Interviewer: What is the target?

Designer: A flavin reductase family protein from Hyphomicrobiales. The site spans helices, strands and loops.

Interviewer: The target sequence is MNAPVVIPPAAVPVGRDLFKTVSSHWPSGVAVVTTAAGDGTLHGLTMSAVIALSLEPMQFLISVDKTSNTLPVLKEKRRFCINFLSSEQRDICMLFASKAADKFASVGHRLSDTGLPMIDGAVSCINCDVNSIIASGDHEIMIGDVRDMEHFGGEPLIHFKRSFHKARPA

The starting minibinder is QDEVAKLMKALFDKFMEKAADTDDDDEVKEEAEEFLEELKEVVENNDGDEDSEEVLERYKEMLEGFMKLYFFFV

How should we read the outcomes?

Designer: All structures and binding changes are computed, not measured. Each trial is compared with the parent, the best design so far. Mutated residues are the binder's; the partners they touch are the target's.

Interviewer: Lys68 grazes Ala97, Leu69 contacts Ala97 and Phe164, and Phe73 lies against Met47, Ser48 and His159. With Lys68Met/Leu69Val/Phe73Gln, do we lose predicted affinity?

Designer: Yes, it falls. Met68 meets Ala97, but Val69 trades its partners for His159, and Gln73 finds no lasting contact. Lost hydrophobic packing may explain it.

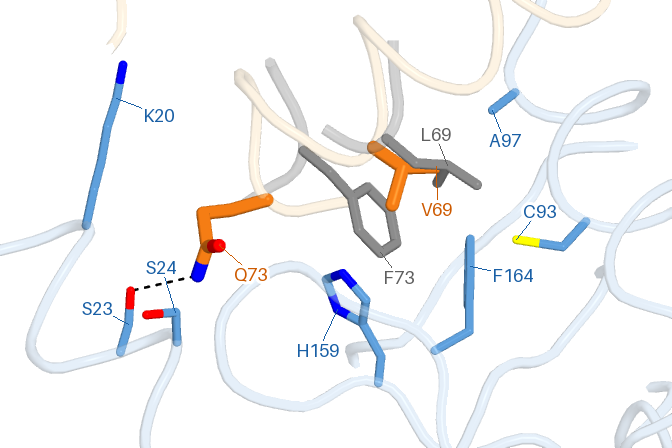
Leu69Val/Phe73Gln near target Ala97, His159 and Phe164, with old side chains gray, new ones orange and target residues blue. Each close-up shows one of several predicted models, with close polar atoms joined by dashes; a bond that most other predictions lack is treated as absent in the text.

Interviewer: Met16 touches Arg90 and Met94, and Tyr70 touches Arg162. True or false: Met16Phe/Lys68Asp/Tyr70Asp weakens predicted binding.

Designer: True, greatly. No reliable binding arrangement emerges, so contacts cannot explain why.

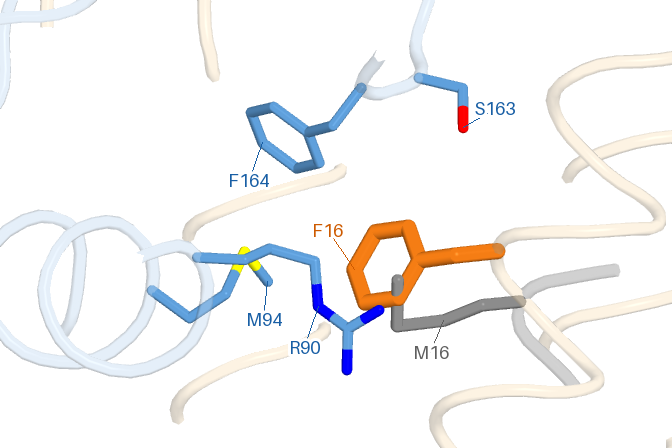
Met16Phe near target Arg90 and Met94.

Interviewer: Asp13 forms a salt bridge with Arg90, Glu64 contacts Ser98 and Lys99, and Phe66 contacts Met94. Does Asp13Ser/Glu64Gln/Phe66Gln push predicted affinity up or down?

Designer: Down. Gln64 hydrogen-bonds to Lys99's backbone, but Ser13 loses the salt bridge and Gln66 puts a polar group against hydrophobic Met94. Either could be costly.

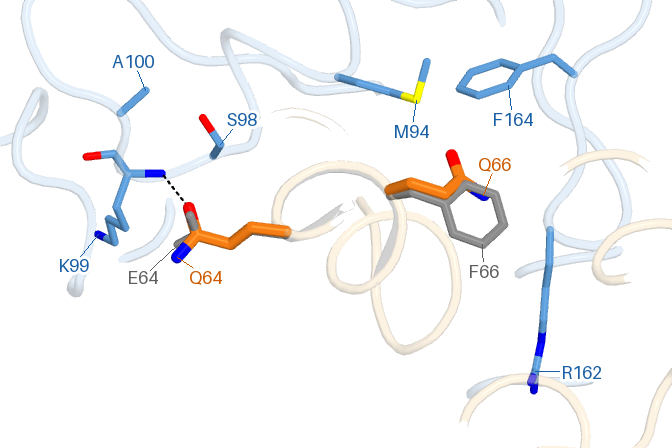
Glu64Gln/Phe66Gln near target Met94, Ser98 and Lys99.

Interviewer: Met62 touches Asp91, Tyr70 touches Arg162, and Val74 touches Phe19. Tighter or looser predicted binding after Met62Phe/Tyr70Lys/Val74Ile?

Designer: Neither, really, so the parent stays. Phe62 adds Met94, and Ile74 meets His139 and makes backbone hydrogen bonds with Ser48 and Ala49. Lys70 hydrogen-bonds to Arg162 through the backbone but brings like charges together, perhaps offsetting those gains.

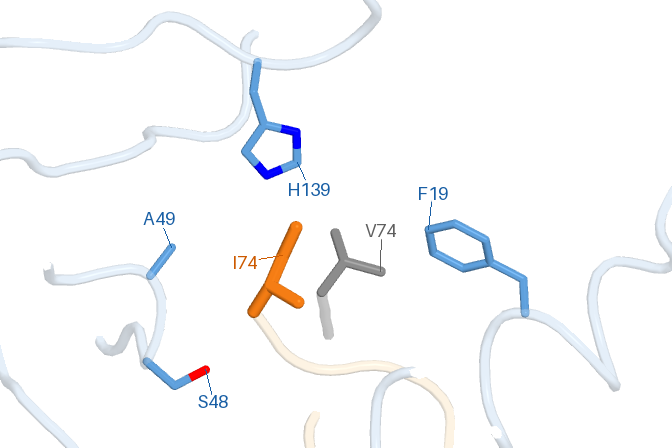
Val74Ile near target Phe19, Ser48, Ala49 and His139.

Interviewer: Met16Leu/Glu64Gln/Phe73Val changes the residues facing Arg90, Ser98 and Met47, respectively. Do we lose predicted affinity?

Designer: No, it holds about level, and the parent stays. Leu16 keeps Arg90 and Gln64 again bonds to Lys99's backbone. Val73 moves to Lys20 and Ser23, which may compensate for its lost partners.

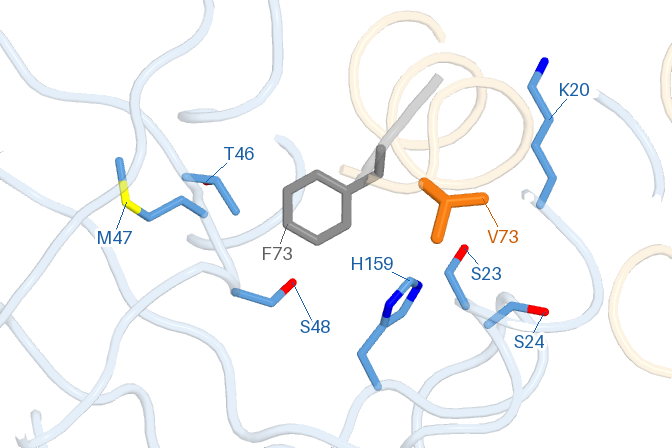
Phe73Val near target Lys20, Ser23, Met47 and His159.

Interviewer: Gly65 skims Met94, Ala97 and Ser98, while Leu69 rests on Ala97 and Phe164. True or false: Gly65Ala/Leu69Lys weakens predicted binding.

Designer: True. The binder shifts, and although Ala65 meets Ala97 and Ser98, Lys69 has no stable partner. A charge probably suits that hydrophobic patch poorly.

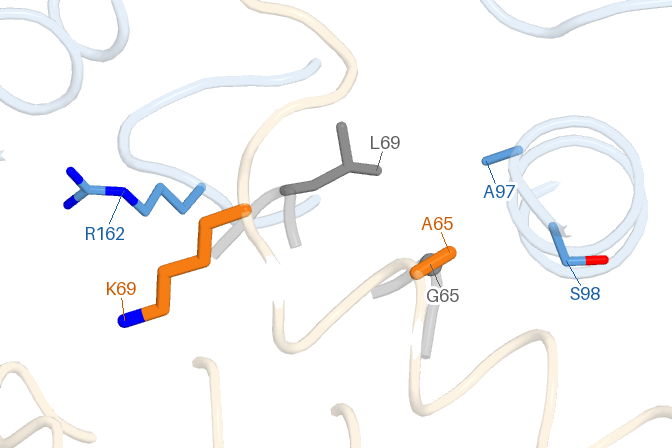
Gly65Ala/Leu69Lys near target Ala97 and Ser98, with the old binder laid onto the new pose.

Interviewer: Met16 touches Arg90 and Met94, Glu61 touches Ala100, and Glu64 touches Ser98 and Lys99. Does Met16Glu/Glu61Lys/Glu64Arg move predicted affinity up or down?

Designer: Down. Glu16 forms a salt bridge with Arg90 and Lys61 keeps Ala100, but Arg64 only brushes Ser98. Replacing acids with bases near the target's Lys99 may hurt.

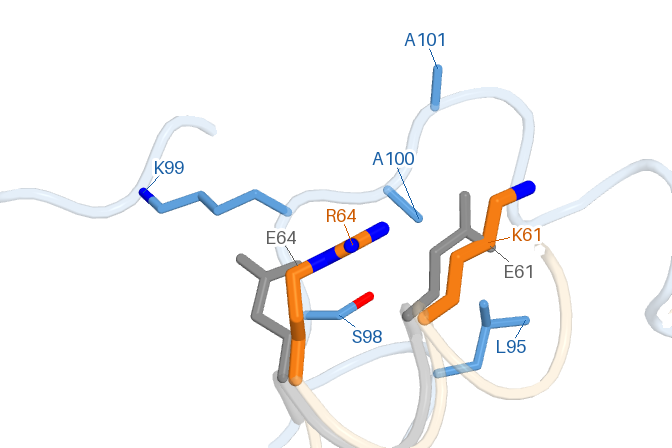
Glu61Lys/Glu64Arg near target Ser98, Lys99 and Ala100.

Interviewer: Ala20 grazes Ser163, Leu69 contacts Ala97 and Phe164, and Phe73 contacts Met47, Ser48 and His159. Tighter or looser in the prediction after Ala20Pro/Leu69Phe/Phe73Trp?

Designer: Looser. Phe69 adds Thr46, Cys93 and His159, but Trp73 leaves its partners for His139. Pro20 still grazes Ser163 and may strain the binder's first helix.

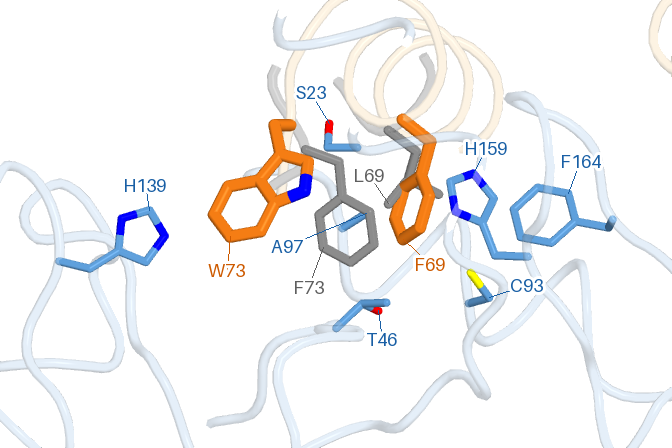
Leu69Phe/Phe73Trp near target Cys93, His139, His159 and Phe164.

Interviewer: Glu57 has no regular partner, Met16 touches Arg90 and Met94, and Glu64 touches Ser98 and Lys99. Does Met16Leu/Glu57Lys/Glu64Asp cost predicted affinity?

Designer: No, we gain it, and this becomes the parent. Leu16 keeps Arg90, Lys57 stays unengaged, and Asp64 touches Ser98 and hydrogen-bonds to Lys99's backbone. The binder's Lys68 now meets Lys99 too. The shorter acid may fit that loop well, though no mutation is isolated.

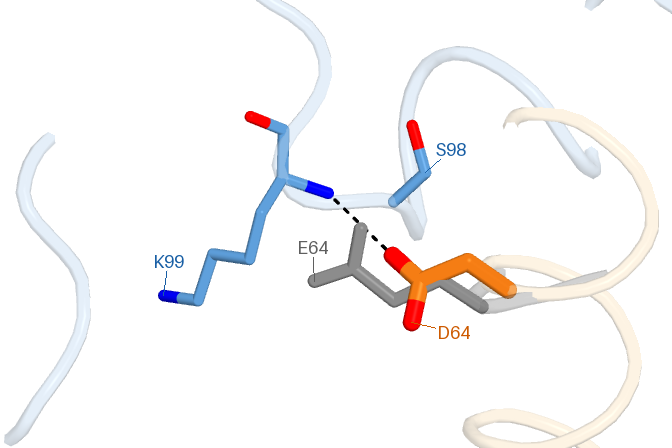
Glu64Asp near target Ser98 and Lys99.

Interviewer: Ala20 still just skims Ser163, and Lys68 now leans on Lys99. True or false: Ala20Arg/Lys68Arg weakens predicted binding.

Designer: False, it strengthens, and both mutations carry forward. Arg20 reaches Ser163 and His165, while Arg68 stays against Lys99 despite their like charges. The longer reach at 20 may help.

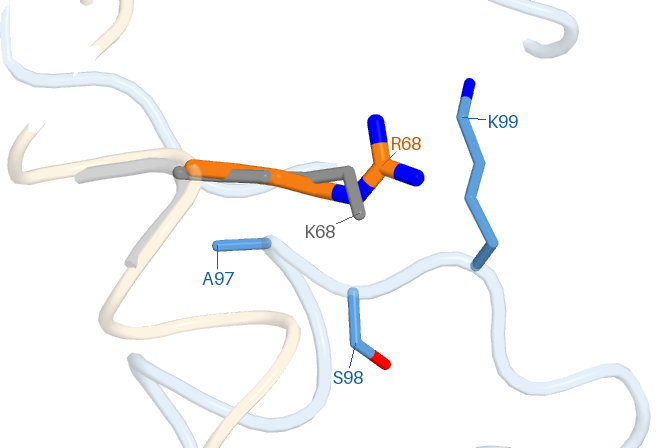
Lys68Arg near target Ala97, Ser98 and Lys99.

Interviewer: Ala19 grazes Ser163, Glu61 touches Ala100, and Asp64 holds Ser98 and Lys99's backbone. What's your view: does Ala19Val/Glu61Arg/Asp64Tyr send predicted affinity up or down?

Designer: Sharply down. Arg61 keeps Ala100, but Val19 and Tyr64 lack steady contacts, and the binder's Arg20 loses Ser163. Giving up the hydrogen bond at 64 plausibly contributes.

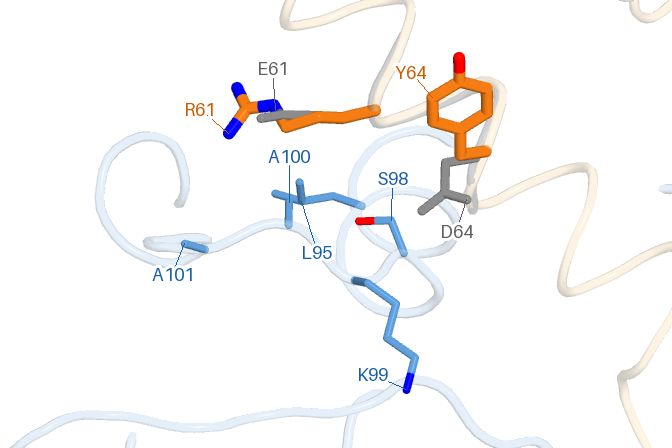
Glu61Arg/Asp64Tyr near target Ser98, Lys99 and Ala100.

Interviewer: Glu61 touches Ala100, Leu69 touches Ala97 and Phe164, and Tyr70 rests on Arg162, with a backbone hydrogen bond. Tighter or looser predicted binding after Glu61Asp/Leu69Met/Tyr70Trp?

Designer: Tighter, making this the parent. Asp61 keeps Ala100, and Trp70 keeps Arg162 without the hydrogen bond. Met69 adds Cys93 and His159, while the binder's Phe72 gains Phe19 and Lys20 and its Phe73 gains Thr46. Flexible methionine may fill its space without displacing neighbors, but the credit is shared.

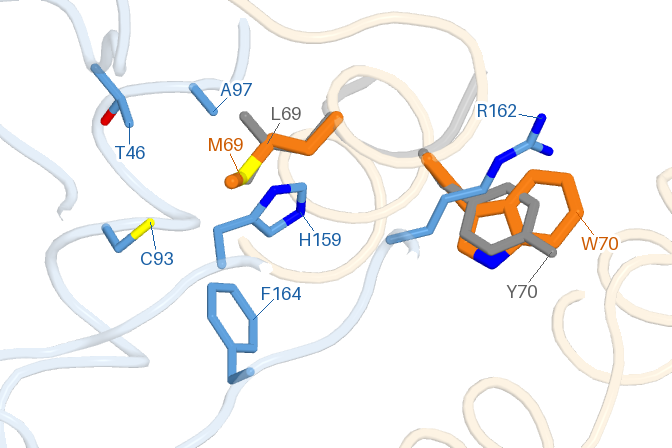
Leu69Met/Tyr70Trp near target Cys93, Ala97, His159, Arg162 and Phe164.

Interviewer: Met62 contacts Asp91 and Met94, Arg68 contacts Lys99, and Phe73 covers Thr46, Met47, Ser48 and His159. If we make Met62Ile/Arg68Ile/Phe73Gly, do we lose predicted affinity?

Designer: Yes, it drops. Ile62 and Ile68 keep those partners, but Gly73 disengages, and the binder's Phe72 loses Phe19 and Lys20. Removing the ring probably loosens the binder's tail.

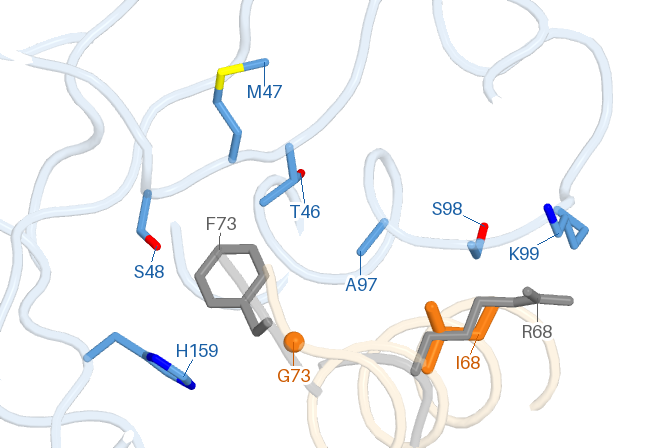
Arg68Ile/Phe73Gly near target Met47, Ser48, Lys99 and His159.

Interviewer: Arg20 touches Ser163, Asp64 bonds to Lys99's backbone, and Phe73 covers the patch around Met47. True or false: Arg20Lys/Asp64Ser/Phe73Val weakens predicted binding.

Designer: True. Lys20 hydrogen-bonds to Phe164's backbone, but Ser64 only brushes Ser98. Val73 moves to Phe19 and Lys20, which the binder's Phe72 loses. Valine was tolerated earlier alongside Gln64, so the missing bond at 64 may matter.

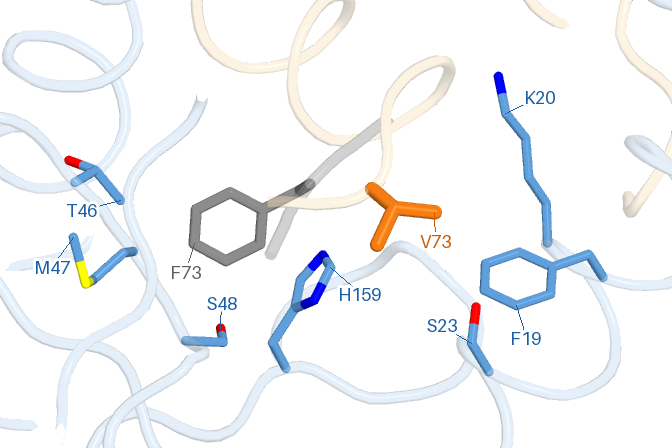
Phe73Val near target Phe19, Lys20, Met47 and His159.

Interviewer: Phe66 contacts Met94 and Phe164, Met69 contacts Cys93, Ala97, His159 and Phe164, and Phe73 lies by Met47. Does Phe66Ile/Met69His/Phe73Met push predicted affinity up or down?

Designer: Far down. The binder finds no dependable placement, leaving no contacts to interpret. Disturbing these hydrophobic residues together may be too much.

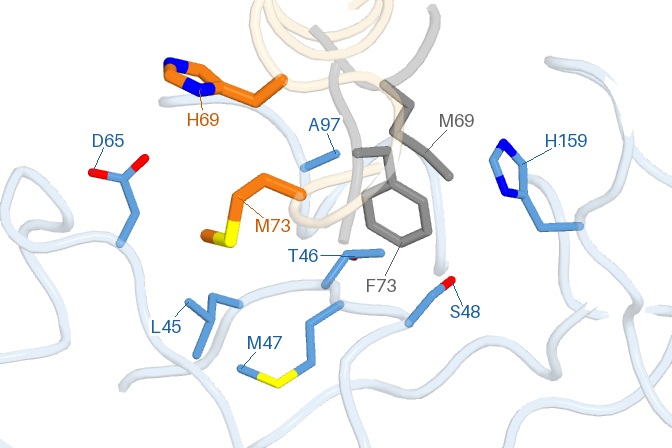
Met69His/Phe73Met near target Met47, Ala97 and His159.

Interviewer: Which design comes out best?

Designer: The one from trial 12, predicted to bind far better than the start, with a confidently modelled interface. It carries Met16Leu/Ala20Arg/Glu57Lys/Glu61Asp/Glu64Asp/Lys68Arg/Leu69Met/Tyr70Trp.

Its sequence is QDEVAKLMKALFDKFLEKARDTDDDDEVKEEAEEFLEELKEVVENNDGDEDSEEVLKRYKDMLDGFMRMWFFFV

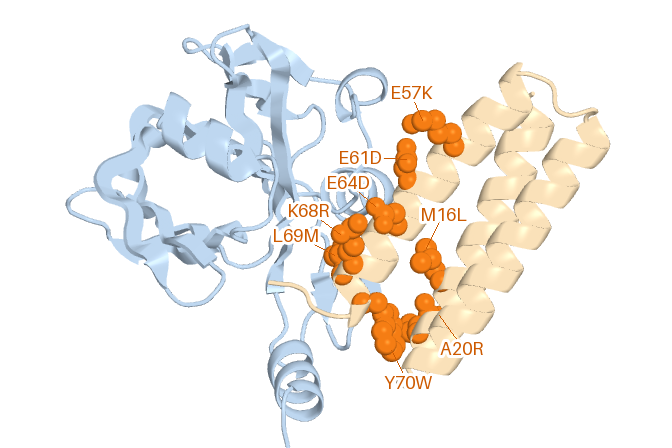
The final complex, with the target pale blue, the binder pale orange and side chains that differ from the start as orange spheres.

Interviewer: So what does this target want from a binder?

Designer: The predictions favor a hydrophobic center: Phe66 on Met94 and Phe164, Met69 among Cys93, Ala97, His159 and Phe164, and Phe73 over Thr46, Met47 and Ser48. Around it, they favor Asp13 paired with Arg90, Arg20 reaching Ser163, an aromatic at 70 against Arg162, an acid at 61, and Asp64 bonding to Lys99's backbone. They disfavor polar residues at binder positions 66, 69 and 73, glycine at 73, bases at 61, and side chains at 64 that give up the hydrogen bond. Because mutations always come in groups, each preference remains an inference.